The starting design was a 63-residue helical minibinder set against the mite group 2 allergen Der f 2 of Dermatophagoides farinae.

Target sequence: DQVDVKDCANNEIKKVMVDGCHGSDPCIIHRGKPFTLEALFDANQNTKTAKIEIKASLDGLEIDVPGIDTNACHFMKCPLVKGQQYDIKYTWNVPKIAPKSENVVVTVKLIGDNGVLACAIATHGKIRD

Starting binder sequence: MKLEELIEMLKNSDSPILQRIYAKAQRTLKEVKESNGGEDAELSEKEKKQAEEFLIALIKAAQ

Predicted complex (target, then binder):
Amino acid sequence: DQVDVKDCANNEIKKVMVDGCHGSDPCIIHRGKPFTLEALFDANQNTKTAKIEIKASLDGLEIDVPGIDTNACHFMKCPLVKGQQYDIKYTWNVPKIAPKSENVVVTVKLIGDNGVLACAIATHGKIRD
Amino acid sequence: MKLEELIEMLKNSDSPILQRIYAKAQRTLKEVKESNGGEDAELSEKEKKQAEEFLIALIKAAQ
Repeated sequence: DQVDVKDCANNEIKKVMVDGCHGSDPCIIHRGKPFTLEALFDANQNTKTAKIEIKASLDGLEIDVPGIDTNACHFMKCPLVKGQQYDIKYTWNVPKIAPKSENVVVTVKLIGDNGVLACAIATHGKIRD
Repeated sequence: MKLEELIEMLKNSDSPILQRIYAKAQRTLKEVKESNGGEDAELSEKEKKQAEEFLIALIKAAQ
């Protein structure tokens, strides 16, 4: 379902969906299972490339999340045309070894040839079994 | 740095934050080894690499 996120760019993101999560309710990321996120956003630039940057705060320690495919063009059709809406869907196979946390804050940026395409902060995540 | 070396470094640290990372790492490693059960209670090579990556990221964040 649709989940609440904070914008950290210029409101390019119109909707974020996570199966099994809703609104500002706790959103459980299950170790050893896939976790899928989908976002709709309006492109603010013409760009041939798109890079995903993900930082996670786990109980106050901010890390670069390992094992992320940072080429967003693997998950949506590039090039992007300014003014058009795009749908990006990413599945993370959550490692069994991932640290558990009851307070997960994730900042996701998409970055194109001419700067930030989109930025969102999700504050309701928990990493459990 | 290999997983065993990272664990030994955390174990020997005087830093309270690194000691918390050590304790959580030991619990997580035990849980995953137990889930791998049967005759083979060790981490796979993939699991070792993933653990190394997470520990390096956490140690960097704590410094």

Nothing here was measured; all structures and binding effects are computational predictions.

The binder's second and third helices covered a hydrophobic patch formed by target strand residues L61 and I63 and loop residues P66, P95, I97, A98 and P99. Binder F54 lay at its center, while I17, I21, L58 and A61 gathered around target L61. Charged groups lined the edge, where binder K24 formed a salt bridge with target D59, and binder E31 paired with target R31 and K100. Each variant was made from the best design so far, the incumbent, and compared with it.

The first variant, M9->F/L58->F, was predicted to be beneficial and became the incumbent. On helix 3, leucine 58 had touched target L61 and I63; phenylalanine kept both and also reached target L58 and P99. Binder K24 gained contact with P99 as well. Position 9, on helix 1, made no lasting target contact in either form. Fuller coverage of the patch by the ring was the likelier cause, although the mutations were not separated.

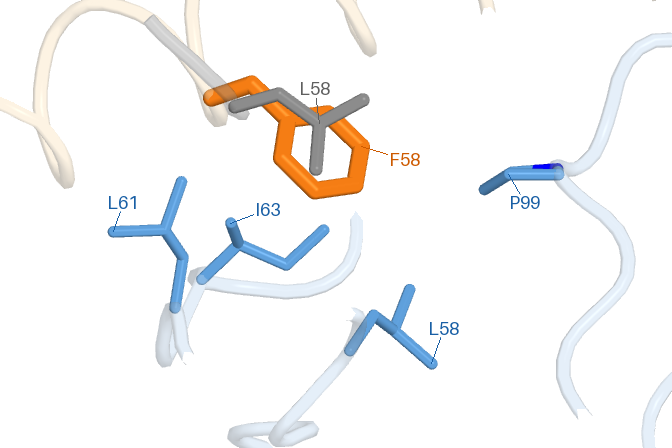
Binder L58->F beside target L58, L61, I63 and P99, with the old side chain gray, the new one orange and the target residues blue. The close-ups each come from a single predicted structure, whose polar contacts are dashed; the text follows the consensus of the predictions, so the two can differ.

With N36->Y/E47->D, predicted binding was improved, and both mutations were kept. At the end of helix 2, N36 had hydrogen-bonded to target K96, which the tyrosine only grazed. Either acid at position 47 of helix 3 just brushed target K96 and I97. These contacts did not explain the gain.

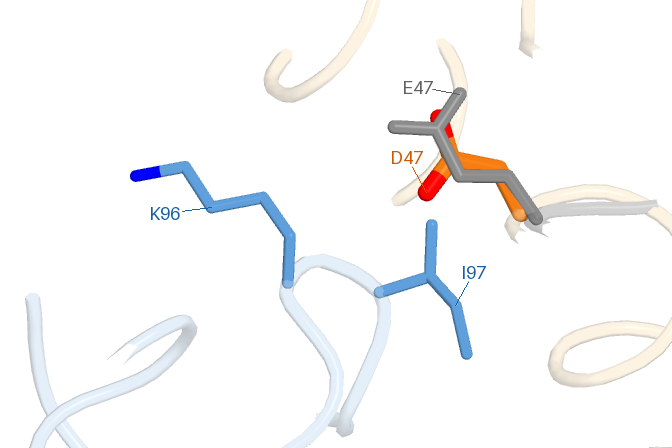
Binder E47->D near target K96 and I97.

I21->G/E31->K was expected to hurt greatly, and no reliable bound arrangement emerged. Both sites lay on helix 2. Glycine removed the side chain that had rested on target L61 and may have loosened the helix, while lysine put a positive charge where glutamate had paired with target R31 and K100. Either could have been responsible.

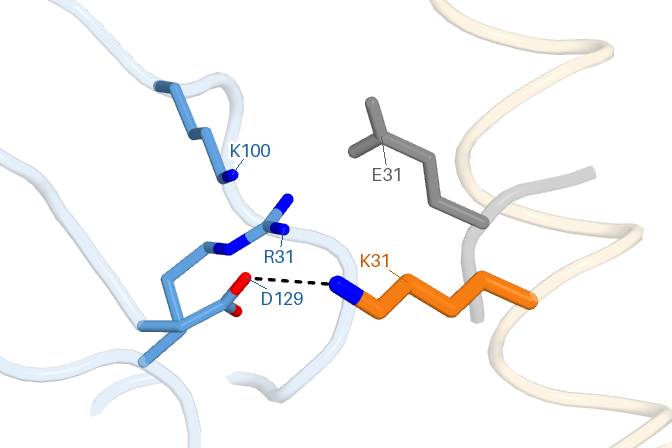
Binder E31->K with target R31, K100 and D129.

The pair I7->L/K46->L was expected to help and was carried forward. Neither position 7 on helix 1 nor position 46 on helix 3 engaged the target consistently, before or after. Leucine favors helices, so an effect on the binder's own fold was possible, but the interface offered no explanation.

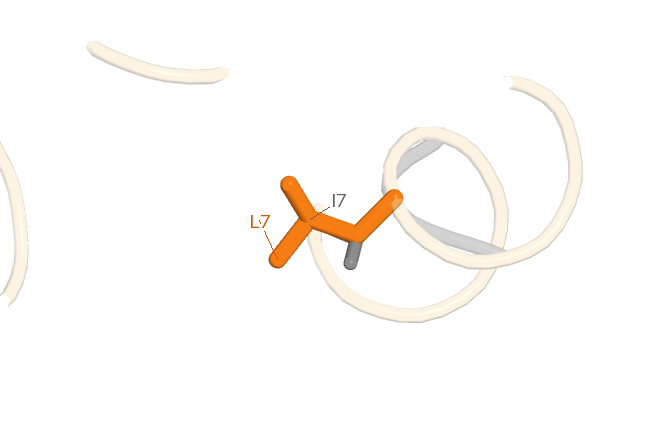
Binder I7->L, with no target residue close enough to be drawn.

Predicted binding was sharply reduced by I21->V/F54->V. Binder F54 had spanned target I63, P66, P95, I97, A98 and P99, whereas valine reached only I97. The shortened residue 21 scarcely met target L61, and the salt bridge from binder E31 to target K100 disappeared. Both replacements were still hydrophobic, which suggested that side-chain size mattered too.

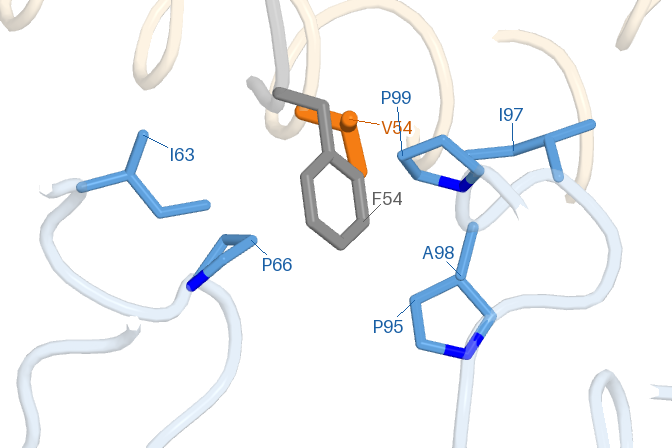
Binder F54->V amid target I63, P66, P95, I97, A98 and P99.

F58->N/A62->Q was predicted to be strongly deleterious. Asparagine stayed against target I63 and hydrogen-bonded to the backbone of D64, but gave up target L58, L61 and P99. Glutamine 62 lost the alanine's contact with target L61, and the interface shifted, costing binder K24 its hydrogen bond to the target K100 backbone. The new polar bond apparently could not repay the lost hydrophobic burial.

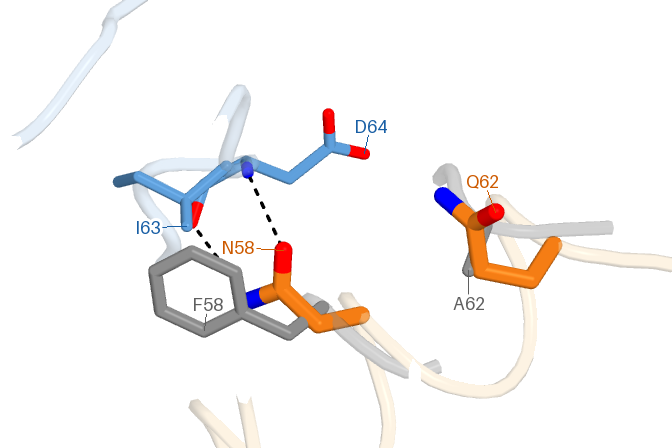
Binder F58->N/A62->Q near target I63 and D64, with the old binder laid onto the new pose.

For F54->W/F58->L, predicted binding was reduced. Tryptophan reached additional target residues, L58, V65 and W92, but let go of P95 and A98. Leucine 58 now only skimmed target L61 and I63. The larger ring may have failed to compensate for the smaller neighbor, though its own effect was not isolated.

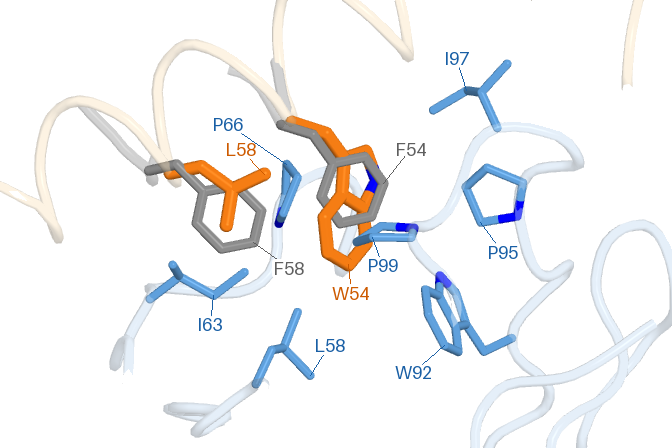
Binder F54->W/F58->L with target L58, I63, P66, W92, P95, I97 and P99.

L43->I/A57->N was expected to hurt. Binder loop residue 43 had no persistent target contact in either form. On helix 3, A57 had sat against target I63, and asparagine exchanged that packing for a hydrogen bond to the target D64 backbone. Stripping water from an amide is costly, which may have made this a poor trade.

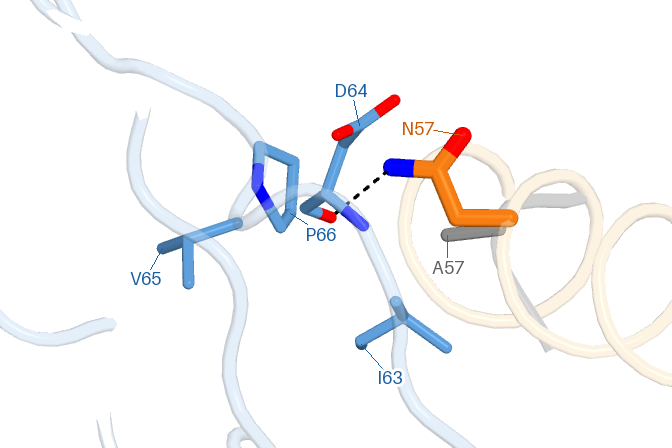
Binder A57->N beside target I63, D64, V65 and P66.

The variant L29->Q/K30->R was predicted to be neutral, so the incumbent stood. Glutamine 29 on helix 2 settled more closely against target I97, as did binder L43, while position 30 stayed out of the interface. Extra contact at this margin seemed to add little.

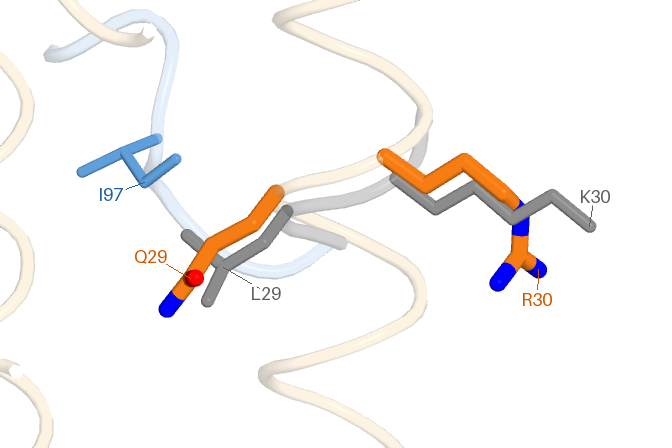
Binder L29->Q/K30->R near target I97.

A large reduction in predicted binding followed E31->Y/D47->M, and the binder could not be placed with confidence. Tyrosine lacked the charge that had paired E31 with target R31 and K100, and methionine removed an acid near target K96. Losing negative charge opposite these basic residues was a plausible cause.

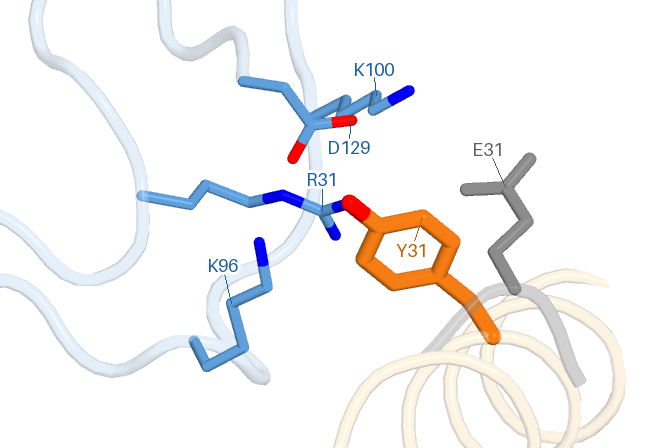
Binder E31->Y with target R31, K96, K100 and D129, the variant laid onto the earlier design's pose.

R20->M/K24->Q was predicted to be deleterious. Glutamine 24 preserved the packing against target P99, but neither the salt bridge to D59 nor the hydrogen bond to the K100 backbone. Methionine 20 lost the arginine's slight contact with target D59, and binder E31 parted from target K100. The polar links along helix 2 thus appeared to support one another.

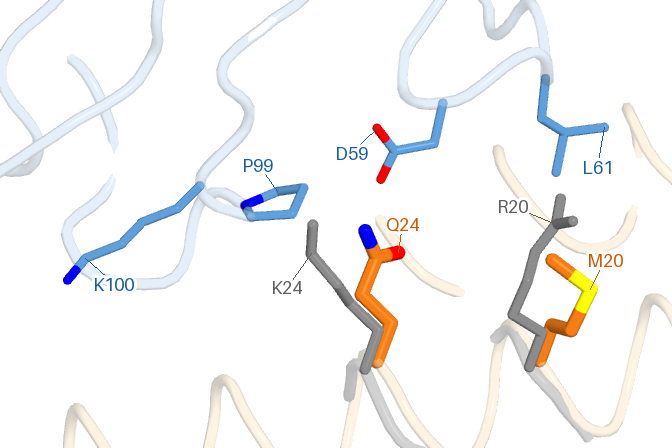
Binder R20->M/K24->Q with target D59, L61, P99 and K100.

Q50->L/A61->K was expected to hurt severely and yielded no dependable model of the complex. Binder Q50 had lain on target P95 and I97, and A61 on target L61. A long, charged lysine may have fitted badly where a methyl group had met the strand, but the leucine could also have contributed.

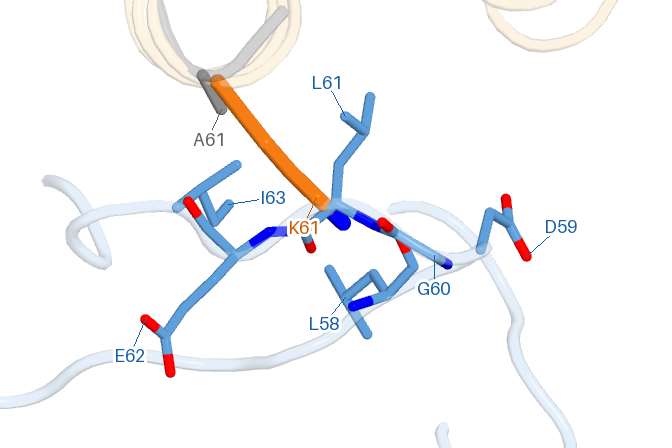
Binder A61->K beside target residues L58 through I63, the variant laid onto the earlier design's pose.

With I21->W/K24->F, predicted binding was greatly reduced. Tryptophan 21 contacted target L58 and L61, the very residues that binder F58 now lost, suggesting that the rings competed for space. Phenylalanine 24 lay against target P99 and K100 but could form neither the lysine's salt bridge nor its hydrogen bond.

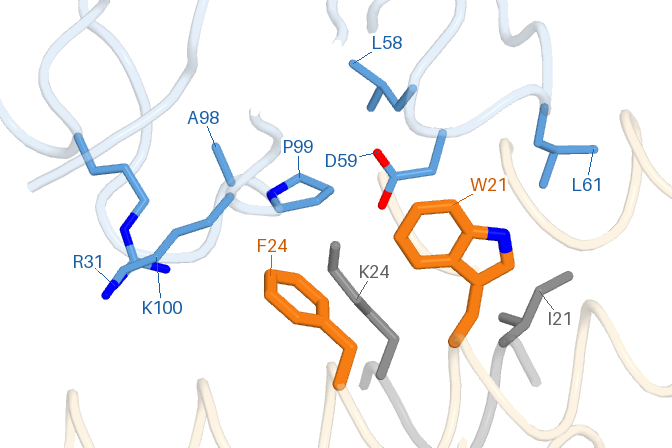
Binder I21->W/K24->F with target R31, L58, D59, L61, A98, P99 and K100.

The helix 3 mutations A51->S/A57->L were together predicted to be deleterious. Serine 51 made weaker contact with target I97. Leucine 57 retained target I63 and reached P66, but binder E53 lost its own contact with that proline. Although binder Y36 moved onto target K96, the packing seemed to have been redistributed without benefit.

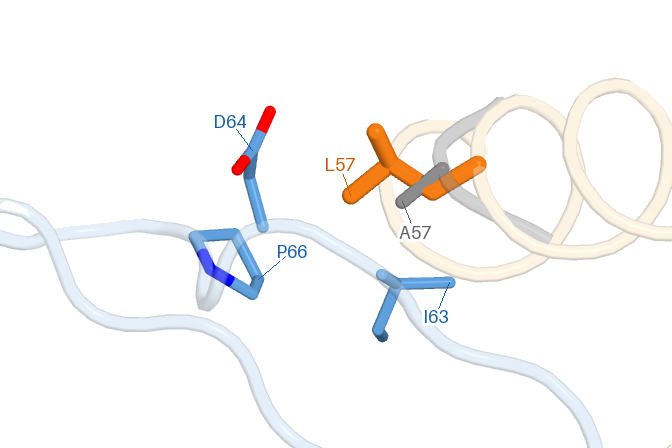
Binder A57->L beside target I63, D64 and P66.

L43->R/D47->L was expected to hurt badly, leaving the bound position uncertain. Neither original residue had much contact with the target, so direct packing did not explain the loss. Adding a positive charge while removing an acid near target K96 may have been unfavorable, or the binder's loop may have been disturbed.

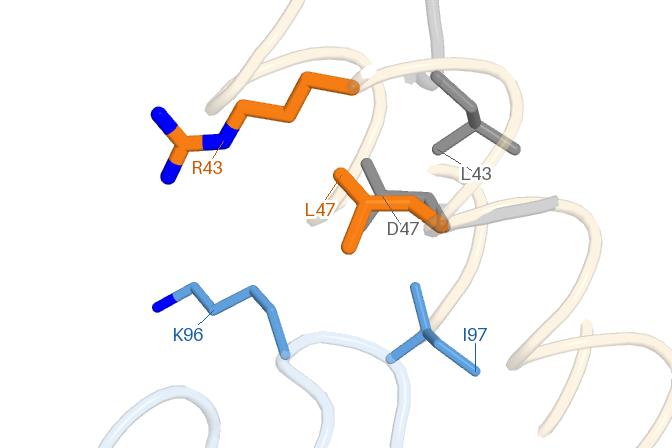
Binder L43->R/D47->L near target K96 and I97.

Predicted binding was much reduced for L43->M/Q50->R. Methionine 43 grazed target I97, and arginine 50 kept the glutamine's contacts with target P95 and I97, but binder E31 lost its salt bridge to target K100. These modest changes hardly accounted for the effect; a cation beside the lysine-bearing target loop was one possible reason.

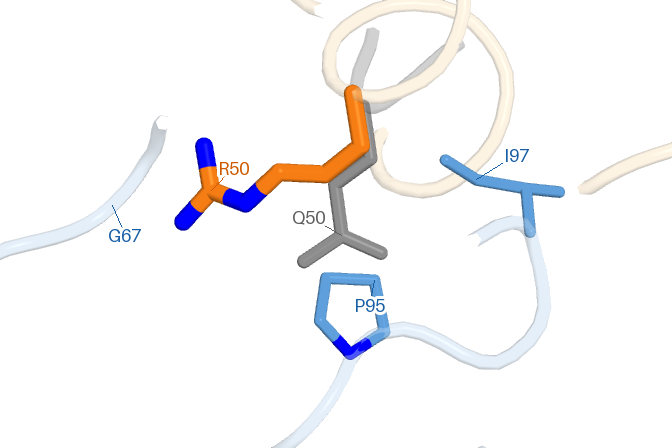
Binder Q50->R with target G67, P95 and I97.

The best design overall carried I7->L/M9->F/N36->Y/K46->L/E47->D/L58->F. Its predicted binding was far better than that of the start, and its interface was modelled with confidence.

Final binder sequence: MKLEELLEFLKNSDSPILQRIYAKAQRTLKEVKESYGGEDAELSELDKKQAEEFLIAFIKAAQ

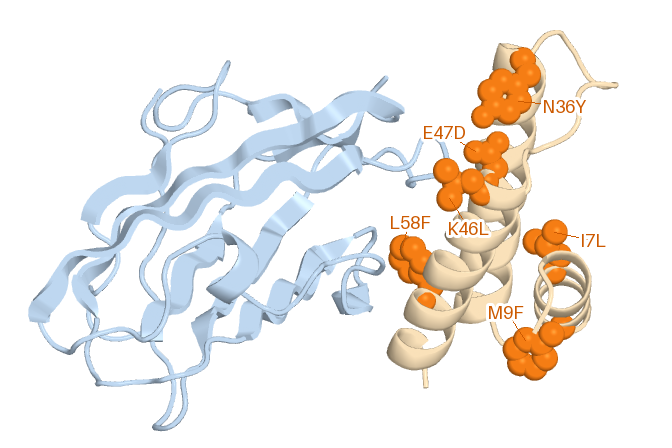
The final complex, with the target pale blue, the binder pale orange and the side chains that differ from the start as orange spheres.

Against this target, the predictions favor an aromatic center with a charge-matched edge. Phenylalanines at binder positions 54 and 58 cover the hydrophobic surface between the target's L58 to I63 stretch and its P95 to P99 loop. Around them, the preferred design holds isoleucines at 17 and 21 against target L61, alanines at the close approaches 51, 57 and 61, and glutamine at 50. At the edge, it keeps lysine 24 for target D59 and the K100 backbone, glutamate 31 for target R31 and K100, and an acid at 47 near target K96.

Because mutations came in pairs, these individual preferences remain inferences. The predictions disfavor shrinking the central side chains, crowding them with bulkier neighbors, trading hydrophobic packing for a hydrogen bond to the target D64 backbone, breaking the salt bridges, and adding positive charge near the target's basic loop.